Walking Through Changes to an Antibody Fv Against a Virion Protein

The target is a virion protein, and the site studied here poses a mixed chemical problem. Exposed strands offer aromatic and aliphatic side chains next to lysines and aspartates, while nearby loops offer mostly polar groups and bare backbone. A binder must cover the greasy surface, pair with the charges and satisfy the backbone, all at once.

Target sequence: MVELGYFSKTWVVDVTAASDVFANPGNGQTFMLRADRKIHIARSVDNNAEATTGDCLLLADEPASFAMEVGGSIAFILADGETDGKIFITQVN
Starting Fv, heavy then light chain: VH: QVQLQESGPGLVKPSQTLSLSCTVSGGSISDDDYVWSWIRQYPGKGLEWIGYILASGVTAYNPSLKSRITISQHTSENQFSLKLNSVTVADTAVYYCARGDYQYYYNGGKMIWGQGTMVTVSS VL: QSVLTQPPSASGSPGQSVTISCTGTSSDIRRIRYVSWYQHHPGKAPKLIISEDNKRPSGVPDRFSGSKSGNTASLTVSGLQAEDEAEYYCSSRVSNRELVFGGGTKLTVL

Computed backbone of the complex, before any changes:
Amino acid sequence: MVELGYFSKTWVVDVTAASDVFANPGNGQTFMLRADRKIHIARSVDNNAEATTGDCLLLADEPASFAMEVGGSIAFILADGETDGKIFITQVN
Amino acid sequence: QVQLQESGPGLVKPSQTLSLSCTVSGGSISDDDYVWSWIRQYPGKGLEWIGYILASGVTAYNPSLKSRITISQHTSENQFSLKLNSVTVADTAVYYCARGDYQYYYNGGKMIWGQGTMVTVSS
Amino acid sequence: QSVLTQPPSASGSPGQSVTISCTGTSSDIRRIRYVSWYQHHPGKAPKLIISEDNKRPSGVPDRFSGSKSGNTASLTVSGLQAEDEAEYYCSSRVSNRELVFGGGTKLTVL
Repeated sequence: MVELGYFSKTWVVDVTAASDVFANPGNGQTFMLRADRKIHIARSVDNNAEATTGDCLLLADEPASFAMEVGGSIAFILADGETDGKIFITQVN
Repeated sequence: QVQLQESGPGLVKPSQTLSLSCTVSGGSISDDDYVWSWIRQYPGKGLEWIGYILASGVTAYNPSLKSRITISQHTSENQFSLKLNSVTVADTAVYYCARGDYQYYYNGGKMIWGQGTMVTVSS
Repeated sequence: QSVLTQPPSASGSPGQSVTISCTGTSSDIRRIRYVSWYQHHPGKAPKLIISEDNKRPSGVPDRFSGSKSGNTASLTVSGLQAEDEAEYYCSSRVSNRELVFGGGTKLTVL
């Protein structure tokens, strides 16, 4: 659930069949994520996380809110059968 | 206007650690819109990305060099640094620091480059 | 080997057009993303001339253009001038945390 606040910045990253990460760029701690494909996600306390198709599933165009520690990251990978897509990550203040 | 300037020794002996610093003026290395990068150019060859550091302190490194690299931020001096361990003659290159764009991934890593510093690895 | 393959050299006469290619791997795992092009005159800092495959930063002449189709990006320099003689590098991300450069193309103006 997105808390009431201000949407300050949005990053756009690619999601593919290979696991990849979005690292916290600064000191923000609350983010909203939307992917244009079905993806699996996993949070990590560092930048070496890996997502697998056994991790939490996020459906296409369903926004999700999450906390991310300073120094943390979120890993993601396409669900089976998906083509390459984009993830929109917005910092919520 | 943001400017970047590399500094460090021009000559390093094999097996030692190469240490370089990049001083940023006209901007802040705490700006979370950007990544703070190191790139090198071998004599007569192309450019090789070494790695970057975010304002958060998170780093990303070229996998071929990862085991030897440390990139650090020094916020009070508005500097970021490169350490490359266990150097060989193959690490002889011009080393650049640069600012890349993190916030708008598809607006292309609008890199602003330093002037570069030549580092020779030789006995 | 570089992940991005460029021809090592290119040449043209003043007023002509030259196209420099930049080809990424066909691997699904490390497909190239948006391509940037840098112009590098010896002794100077590299300068960004194209970002996001085809966008020119302010101050870059409109005779520089970029395009991408599949895993191949192209830089075209039209109306070739003597000052265009330089090395040209393409760059792209192959993941959200790994950047690569092409091997560079030495452009000679005849």

Structures and outcomes alike were computed: models of each interface were generated, then scored to predict the effect on binding. Whether any of these designs really binds is unknown. H: and L: mark the binder's heavy and light chains, each numbered sequentially; residues without a prefix belong to the target.

In the starting model, H:Asp32 and H:Asp33 paired with Lys9, H:Tyr102 lay against Trp11, Phe22 and Pro25, and L:Arg33 paired with Asp14. Each mutant below was compared with the template, meaning the best design so far.

1. Mutant H:Val58Met; predicted affinity flat. The template was kept. Val58, in CDR-H2, packed on Ala23, Asn47 and Gly71. Methionine kept all three contacts and added Asp46. The likely reason for so little effect is that one flexible apolar side chain replaced another on much the same surface.

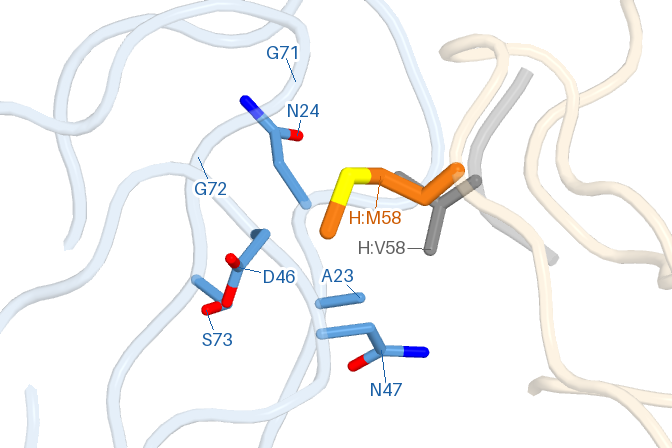
H:Val58Met with target residues Ala23, Asn47 and Gly71; old side chain gray, new one orange, target blue. Each close-up shows one of several predicted models, with close polar atoms joined by dashes; the description keeps to bonds found in a majority of the models.

2. Mutation H:Tyr106Phe: predicted binding improved relative to the template, and this mutant became the new one. Residue 106, in CDR-H3, rested on Val12 before and after. The change removed only a hydroxyl, which an apolar neighbor like Val12 could not have used, and that may be why it was favored. Some light-chain contacts were lost in the model: L:Asn96 no longer packed on Val13 or hydrogen-bonded to Asp20 through its side chain.

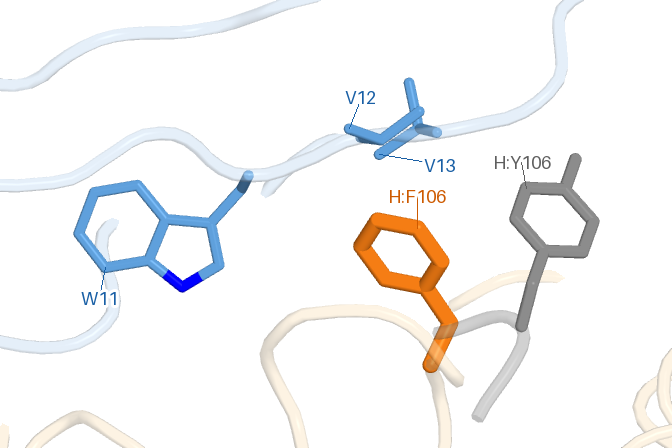
H:Tyr106Phe beside target residues Trp11, Val12 and Val13, with the old binder laid onto the new pose.

3. As far as binding the target goes, H:Tyr52Trp with H:Leu54Trp was predicted to be strongly detrimental. The template stayed. In CDR-H2, Tyr52 had made only slight contact with Asn47, and Trp52 made no lasting contact. Trp54 kept Leu54's packing on Pro25 and reached Trp11. Yet H:Asp32 lost its packing on Pro25, and the backbones of H:Ala55 and H:Ser56 lost their hydrogen bonds to that residue's backbone. Two bulky rings probably disturbed the loop, though the pair cannot be separated.

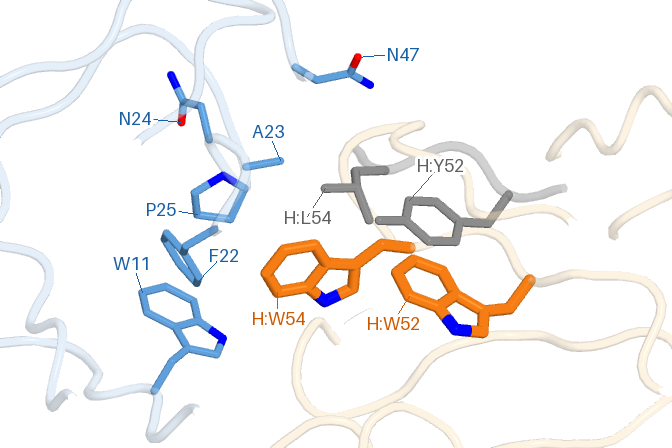
H:Tyr52Trp and H:Leu54Trp with target residues Trp11, Pro25 and Asn47.

4. Let's talk about L:Arg93Val with L:Ser95Trp. Together they were predicted to hurt binding badly, so the template stayed. In CDR-L3, Arg93 had formed salt bridges with Asp14 and Asp20, while Ser95 just grazed Asp20. Neither new side chain could be placed reliably in the model. Valine carries no charge to answer the two aspartates, which probably contributed; the share due to Trp95 is unknown.

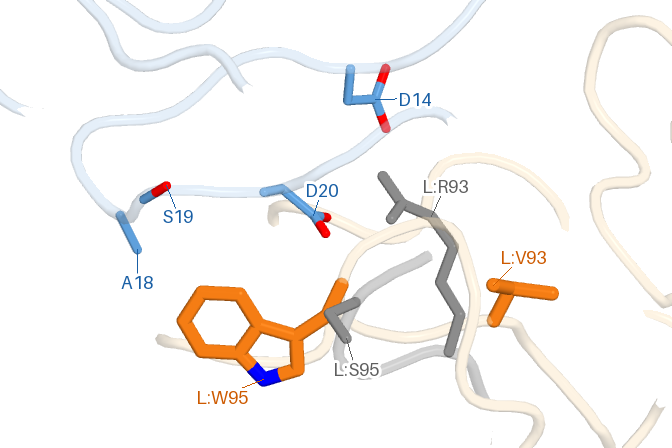
L:Arg93Val and L:Ser95Trp with target residues Asp14, Ala18 and Asp20.

5. Mutant L:Ser95Asp plus L:Arg97Ser; predicted affinity sharply down. The template was kept. Arg97, in CDR-L3, packed on Val21 and Asn47, and its side chain hydrogen-bonded to the backbone of Asn47. The model gave no dependable position for either replacement. An aspartate at 95 would add negative charge near Asp20, a plausible source of repulsion, but the loss of Arg97 came in the same mutant.

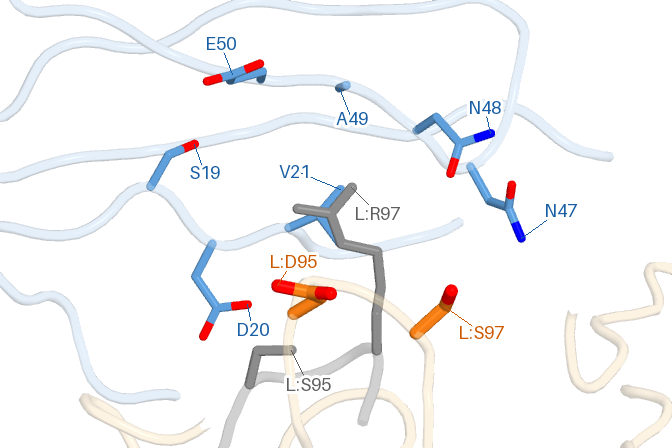
L:Ser95Asp and L:Arg97Ser with target residues Asp20, Val21 and Asn47.

6. Mutations H:Tyr52Gln and L:Ser95Tyr: predicted binding weakened relative to the template, which was retained. Gln52 held no steady contact where Tyr52 had lightly met Asn47. Tyr95 gained packing on Ala18, but the neighboring L:Asn96 lost its side-chain hydrogen bond to the backbone of Val21. The larger residue at 95 may have cost its neighbor that bond; the contribution of Gln52 cannot be told apart.

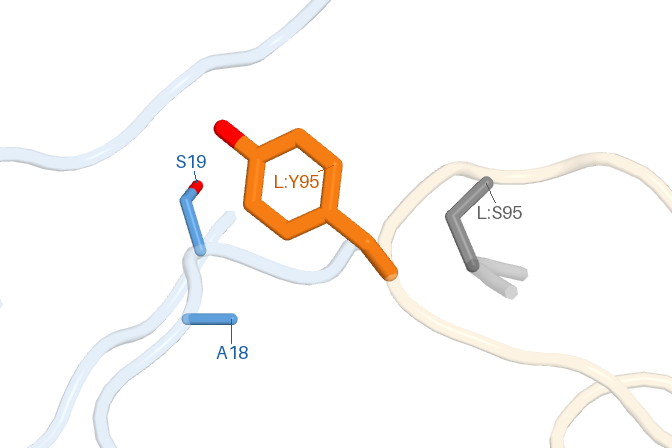
L:Ser95Tyr near target residues Ala18 and Ser19, with the old binder laid onto the new pose.

7. As far as binding the target goes, L:Arg97Gly was predicted to be strongly detrimental, and the template stayed. This change came alone, so the loss belongs to position 97. Arg97 had packed on Val21 and Asn47 and hydrogen-bonded to the backbone of Asn47. Glycine has no side chain to do either, and its own placement was uncertain.

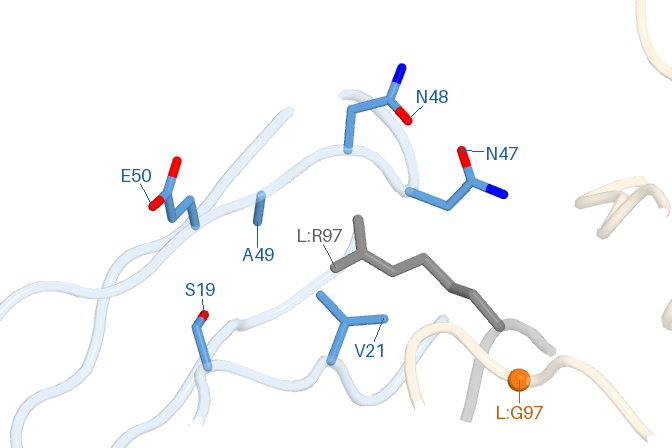
L:Arg97Gly with target residues Val21, Asn47 and Glu50.

8. Let's talk about H:Asp32Asn with L:Asn96Asp. The pair was predicted to hurt binding severely; the template did not change. Asp32, in CDR-H1, packed on Pro25. L:Asn96 packed on Asp20, met it with a backbone hydrogen bond, and used its side chain to bond the backbone of Val21. Neither replacement settled into a trustworthy position. Asp96 would bring a negative charge up against Asp20, which probably hurt, but the effect of Asn32 was not isolated.

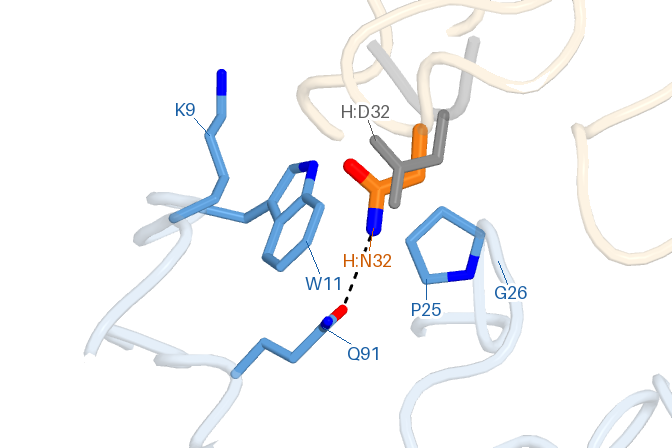
H:Asp32Asn with target residues Lys9, Pro25 and Gly26.

9. Mutant H:Tyr105Trp plus L:Arg93Lys; predicted affinity up. It became the template. Residue 105, in CDR-H3, had no steady target contact before or after. Lys93 lost the modelled salt bridges of Arg93 to Asp14 and Asp20, leaving only a slight touch on Asp14. It did keep the positive charge facing those acids, but the contacts do not explain the gain, and neither change can claim it.

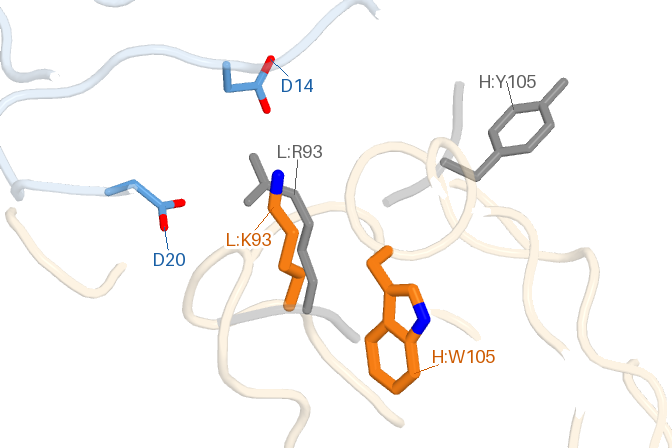
H:Tyr105Trp and L:Arg93Lys with target residues Asp14 and Asp20.

10. Mutations H:Tyr52Lys and L:Arg31Lys: predicted binding weakened relative to the template, which was kept. In this template Tyr52 hydrogen-bonded to Asn47, and L:Arg31, in CDR-L1, paired with Asp84. Both contacts vanished. So did the hydrogen bond from H:Lys66 to Asn48 and the packing of L:Arg97 on Asn47. Losing these polar contacts may account for the decline, with the two changes' shares unresolved.

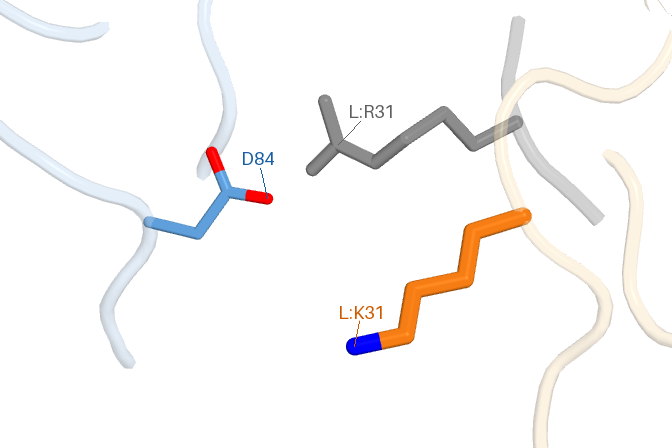
L:Arg31Lys with target residue Asp84.

11. As far as binding the target goes, H:Ser56Asn with H:Tyr104Asp was predicted to be beneficial, and this mutant became the template. Ser56 had hydrogen-bonded to the backbone of Asn24 and packed on Pro25 and Gly26. Asn56 kept those contacts, added a hydrogen bond to the backbone of Gly26 and reached Val70. Its longer, polar side chain plausibly suits this loop. Residue 104 had no steady contact either way, so its role is unclear. H:Phe106 also gained packing on Trp11 and Phe22, while H:Val58 lost Ala23 and H:Lys66 lost Asn48.

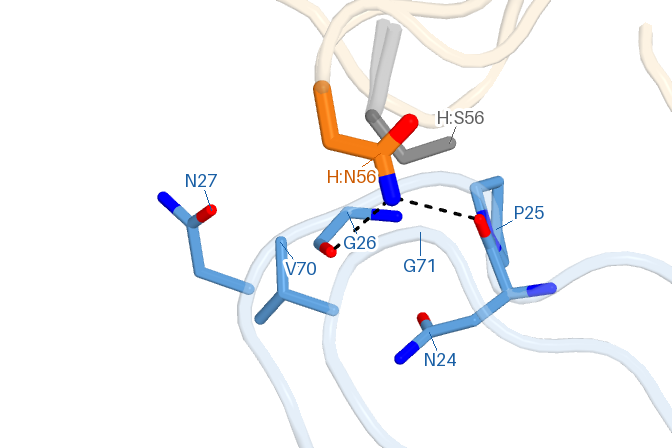
H:Ser56Asn with target residues Asn24, Pro25, Gly26 and Val70.

12. Let's talk about H:Asn56Gly with L:Ile32Leu. The pair was predicted to leave binding about the same, so the template stayed. Gly56 kept only the backbone-to-backbone hydrogen bond with Pro25. Residue L:32 had no steady contact before or after. Small gains elsewhere, such as H:Leu54 packing on Ala23, may have offset the losses. Asn56's extra contacts therefore looked helpful at most, not essential.

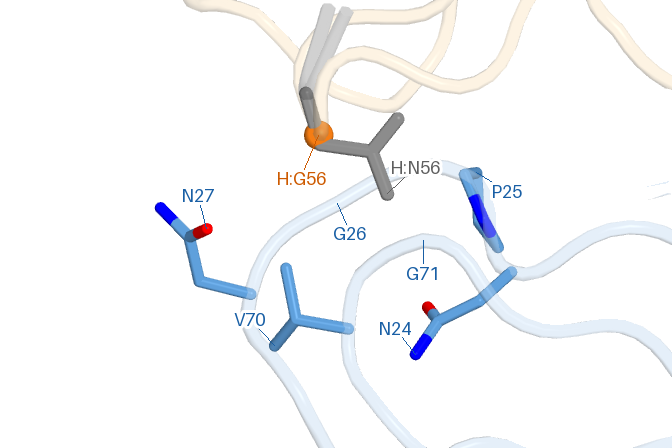
H:Asn56Gly with target residues Asn24, Pro25, Gly26 and Val70.

13. Mutant L:Tyr34His plus L:Ser95Asn; predicted affinity sharply down. The template was kept. Tyr34, in CDR-L1, hydrogen-bonded to Asp14 and Lys86 and packed on Asp14. His34 kept only the hydrogen bond to Asp14. Asn95, like Ser95, just brushed Asp20. H:Gln103 also lost its contacts with Val12. The smaller ring's lost reach to Lys86 may have mattered, but Asn95 cannot be excluded.

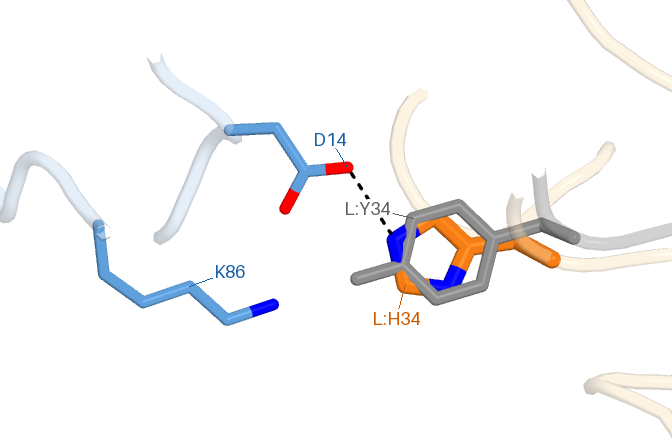
L:Tyr34His with target residues Asp14 and Lys86.

14. Mutation H:Tyr102Phe: predicted binding greatly weakened relative to the template, which stayed. Phe102 still packed on Trp11, Phe22 and Pro25, but the side-chain hydrogen bond to the backbone of Ala23 was gone. As a lone change that removed just a hydroxyl, it suggests that this bond matters. Contacts from H:Leu54 and H:Asn56 to Pro25, and from H:Gln103 to Val12, were lost too. Compare position 106, where losing a hydroxyl was favored: there, no hydrogen bond to the target had been modelled.

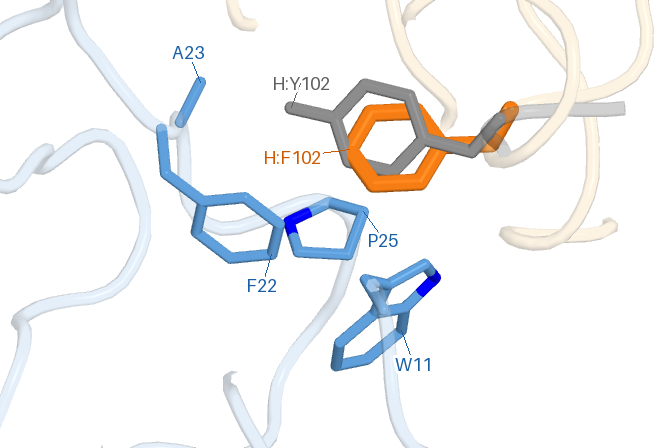
H:Tyr102Phe with target residues Trp11, Phe22, Ala23 and Pro25.

15. As far as binding the target goes, H:Asp32Leu with H:Phe106Arg was predicted to be strongly detrimental, and the template was unchanged. Leu32 kept packing on Pro25 but lost Gly26. Phe106 had packed on Trp11, Val13 and Phe22; Arg106 held no steady contact. A charged side chain is a poor replacement for an aromatic one on that apolar patch, a likely factor, though Leu32 may have contributed.

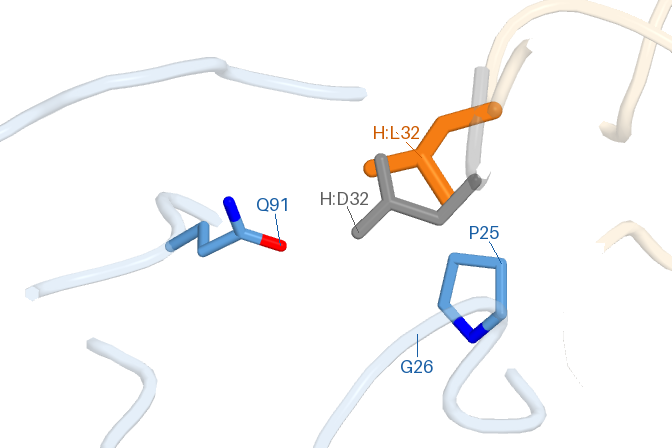
H:Asp32Leu with target residues Pro25 and Gly26.

The best design overall was therefore the mutant from paragraph 11, carrying H:Tyr106Phe, H:Tyr105Trp, L:Arg93Lys, H:Ser56Asn and H:Tyr104Asp. It was predicted to bind far better than the starting Fv.

Final Fv, heavy then light chain: VH: QVQLQESGPGLVKPSQTLSLSCTVSGGSISDDDYVWSWIRQYPGKGLEWIGYILANGVTAYNPSLKSRITISQHTSENQFSLKLNSVTVADTAVYYCARGDYQDWFNGGKMIWGQGTMVTVSS VL: QSVLTQPPSASGSPGQSVTISCTGTSSDIRRIRYVSWYQHHPGKAPKLIISEDNKRPSGVPDRFSGSKSGNTASLTVSGLQAEDEAEYYCSSKVSNRELVFGGGTKLTVL

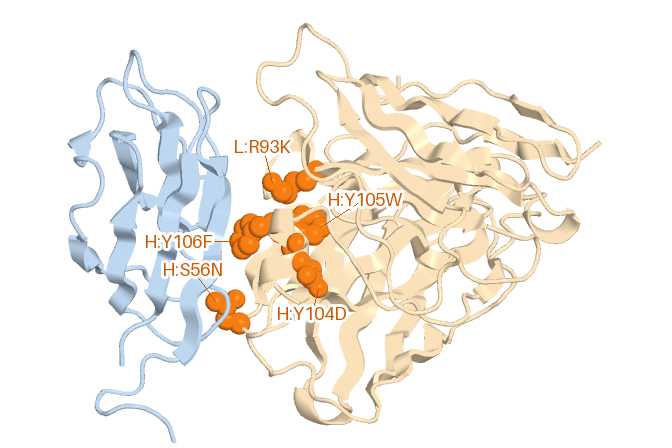
The whole final complex, target pale blue and binder pale orange, with side chains that differ from the start as orange spheres.

What this target wants from a binder

The predictions favor an aromatic core from CDR-H3. Position H:102 should stay tyrosine, which covers Trp11, Phe22 and Pro25 and also hydrogen-bonds to the backbone of Ala23. Position H:106 favors phenylalanine against the apolar strand; arginine there fared badly, though alongside another change.

On the light chain, L:Arg97 is the clearest requirement: a long, positively charged side chain reaching Val21, Asn47 and, in the final model, Glu50. Near Asp14 and Asp20, the predictions favor positive or neutral polar groups. Lysine at L:93 was tolerated within an improved pair, whereas valine appeared in a poor one. L:Asn96 and L:Tyr34 are best kept, and added negative charge near Asp20 is best avoided, though those tests all involved paired changes.

At the Pro25 loop, H:56 can be asparagine, but glycine scored about the same in a pair. Bulky tryptophans in CDR-H2 look risky. Every replacement tried at H:32, H:52 and L:95 came in a losing pair, so leaving them alone is the cautious choice. H:Asp33 and H:Asp101, which pair with Lys9 in the final model, were never varied; their value remains an inference from charge.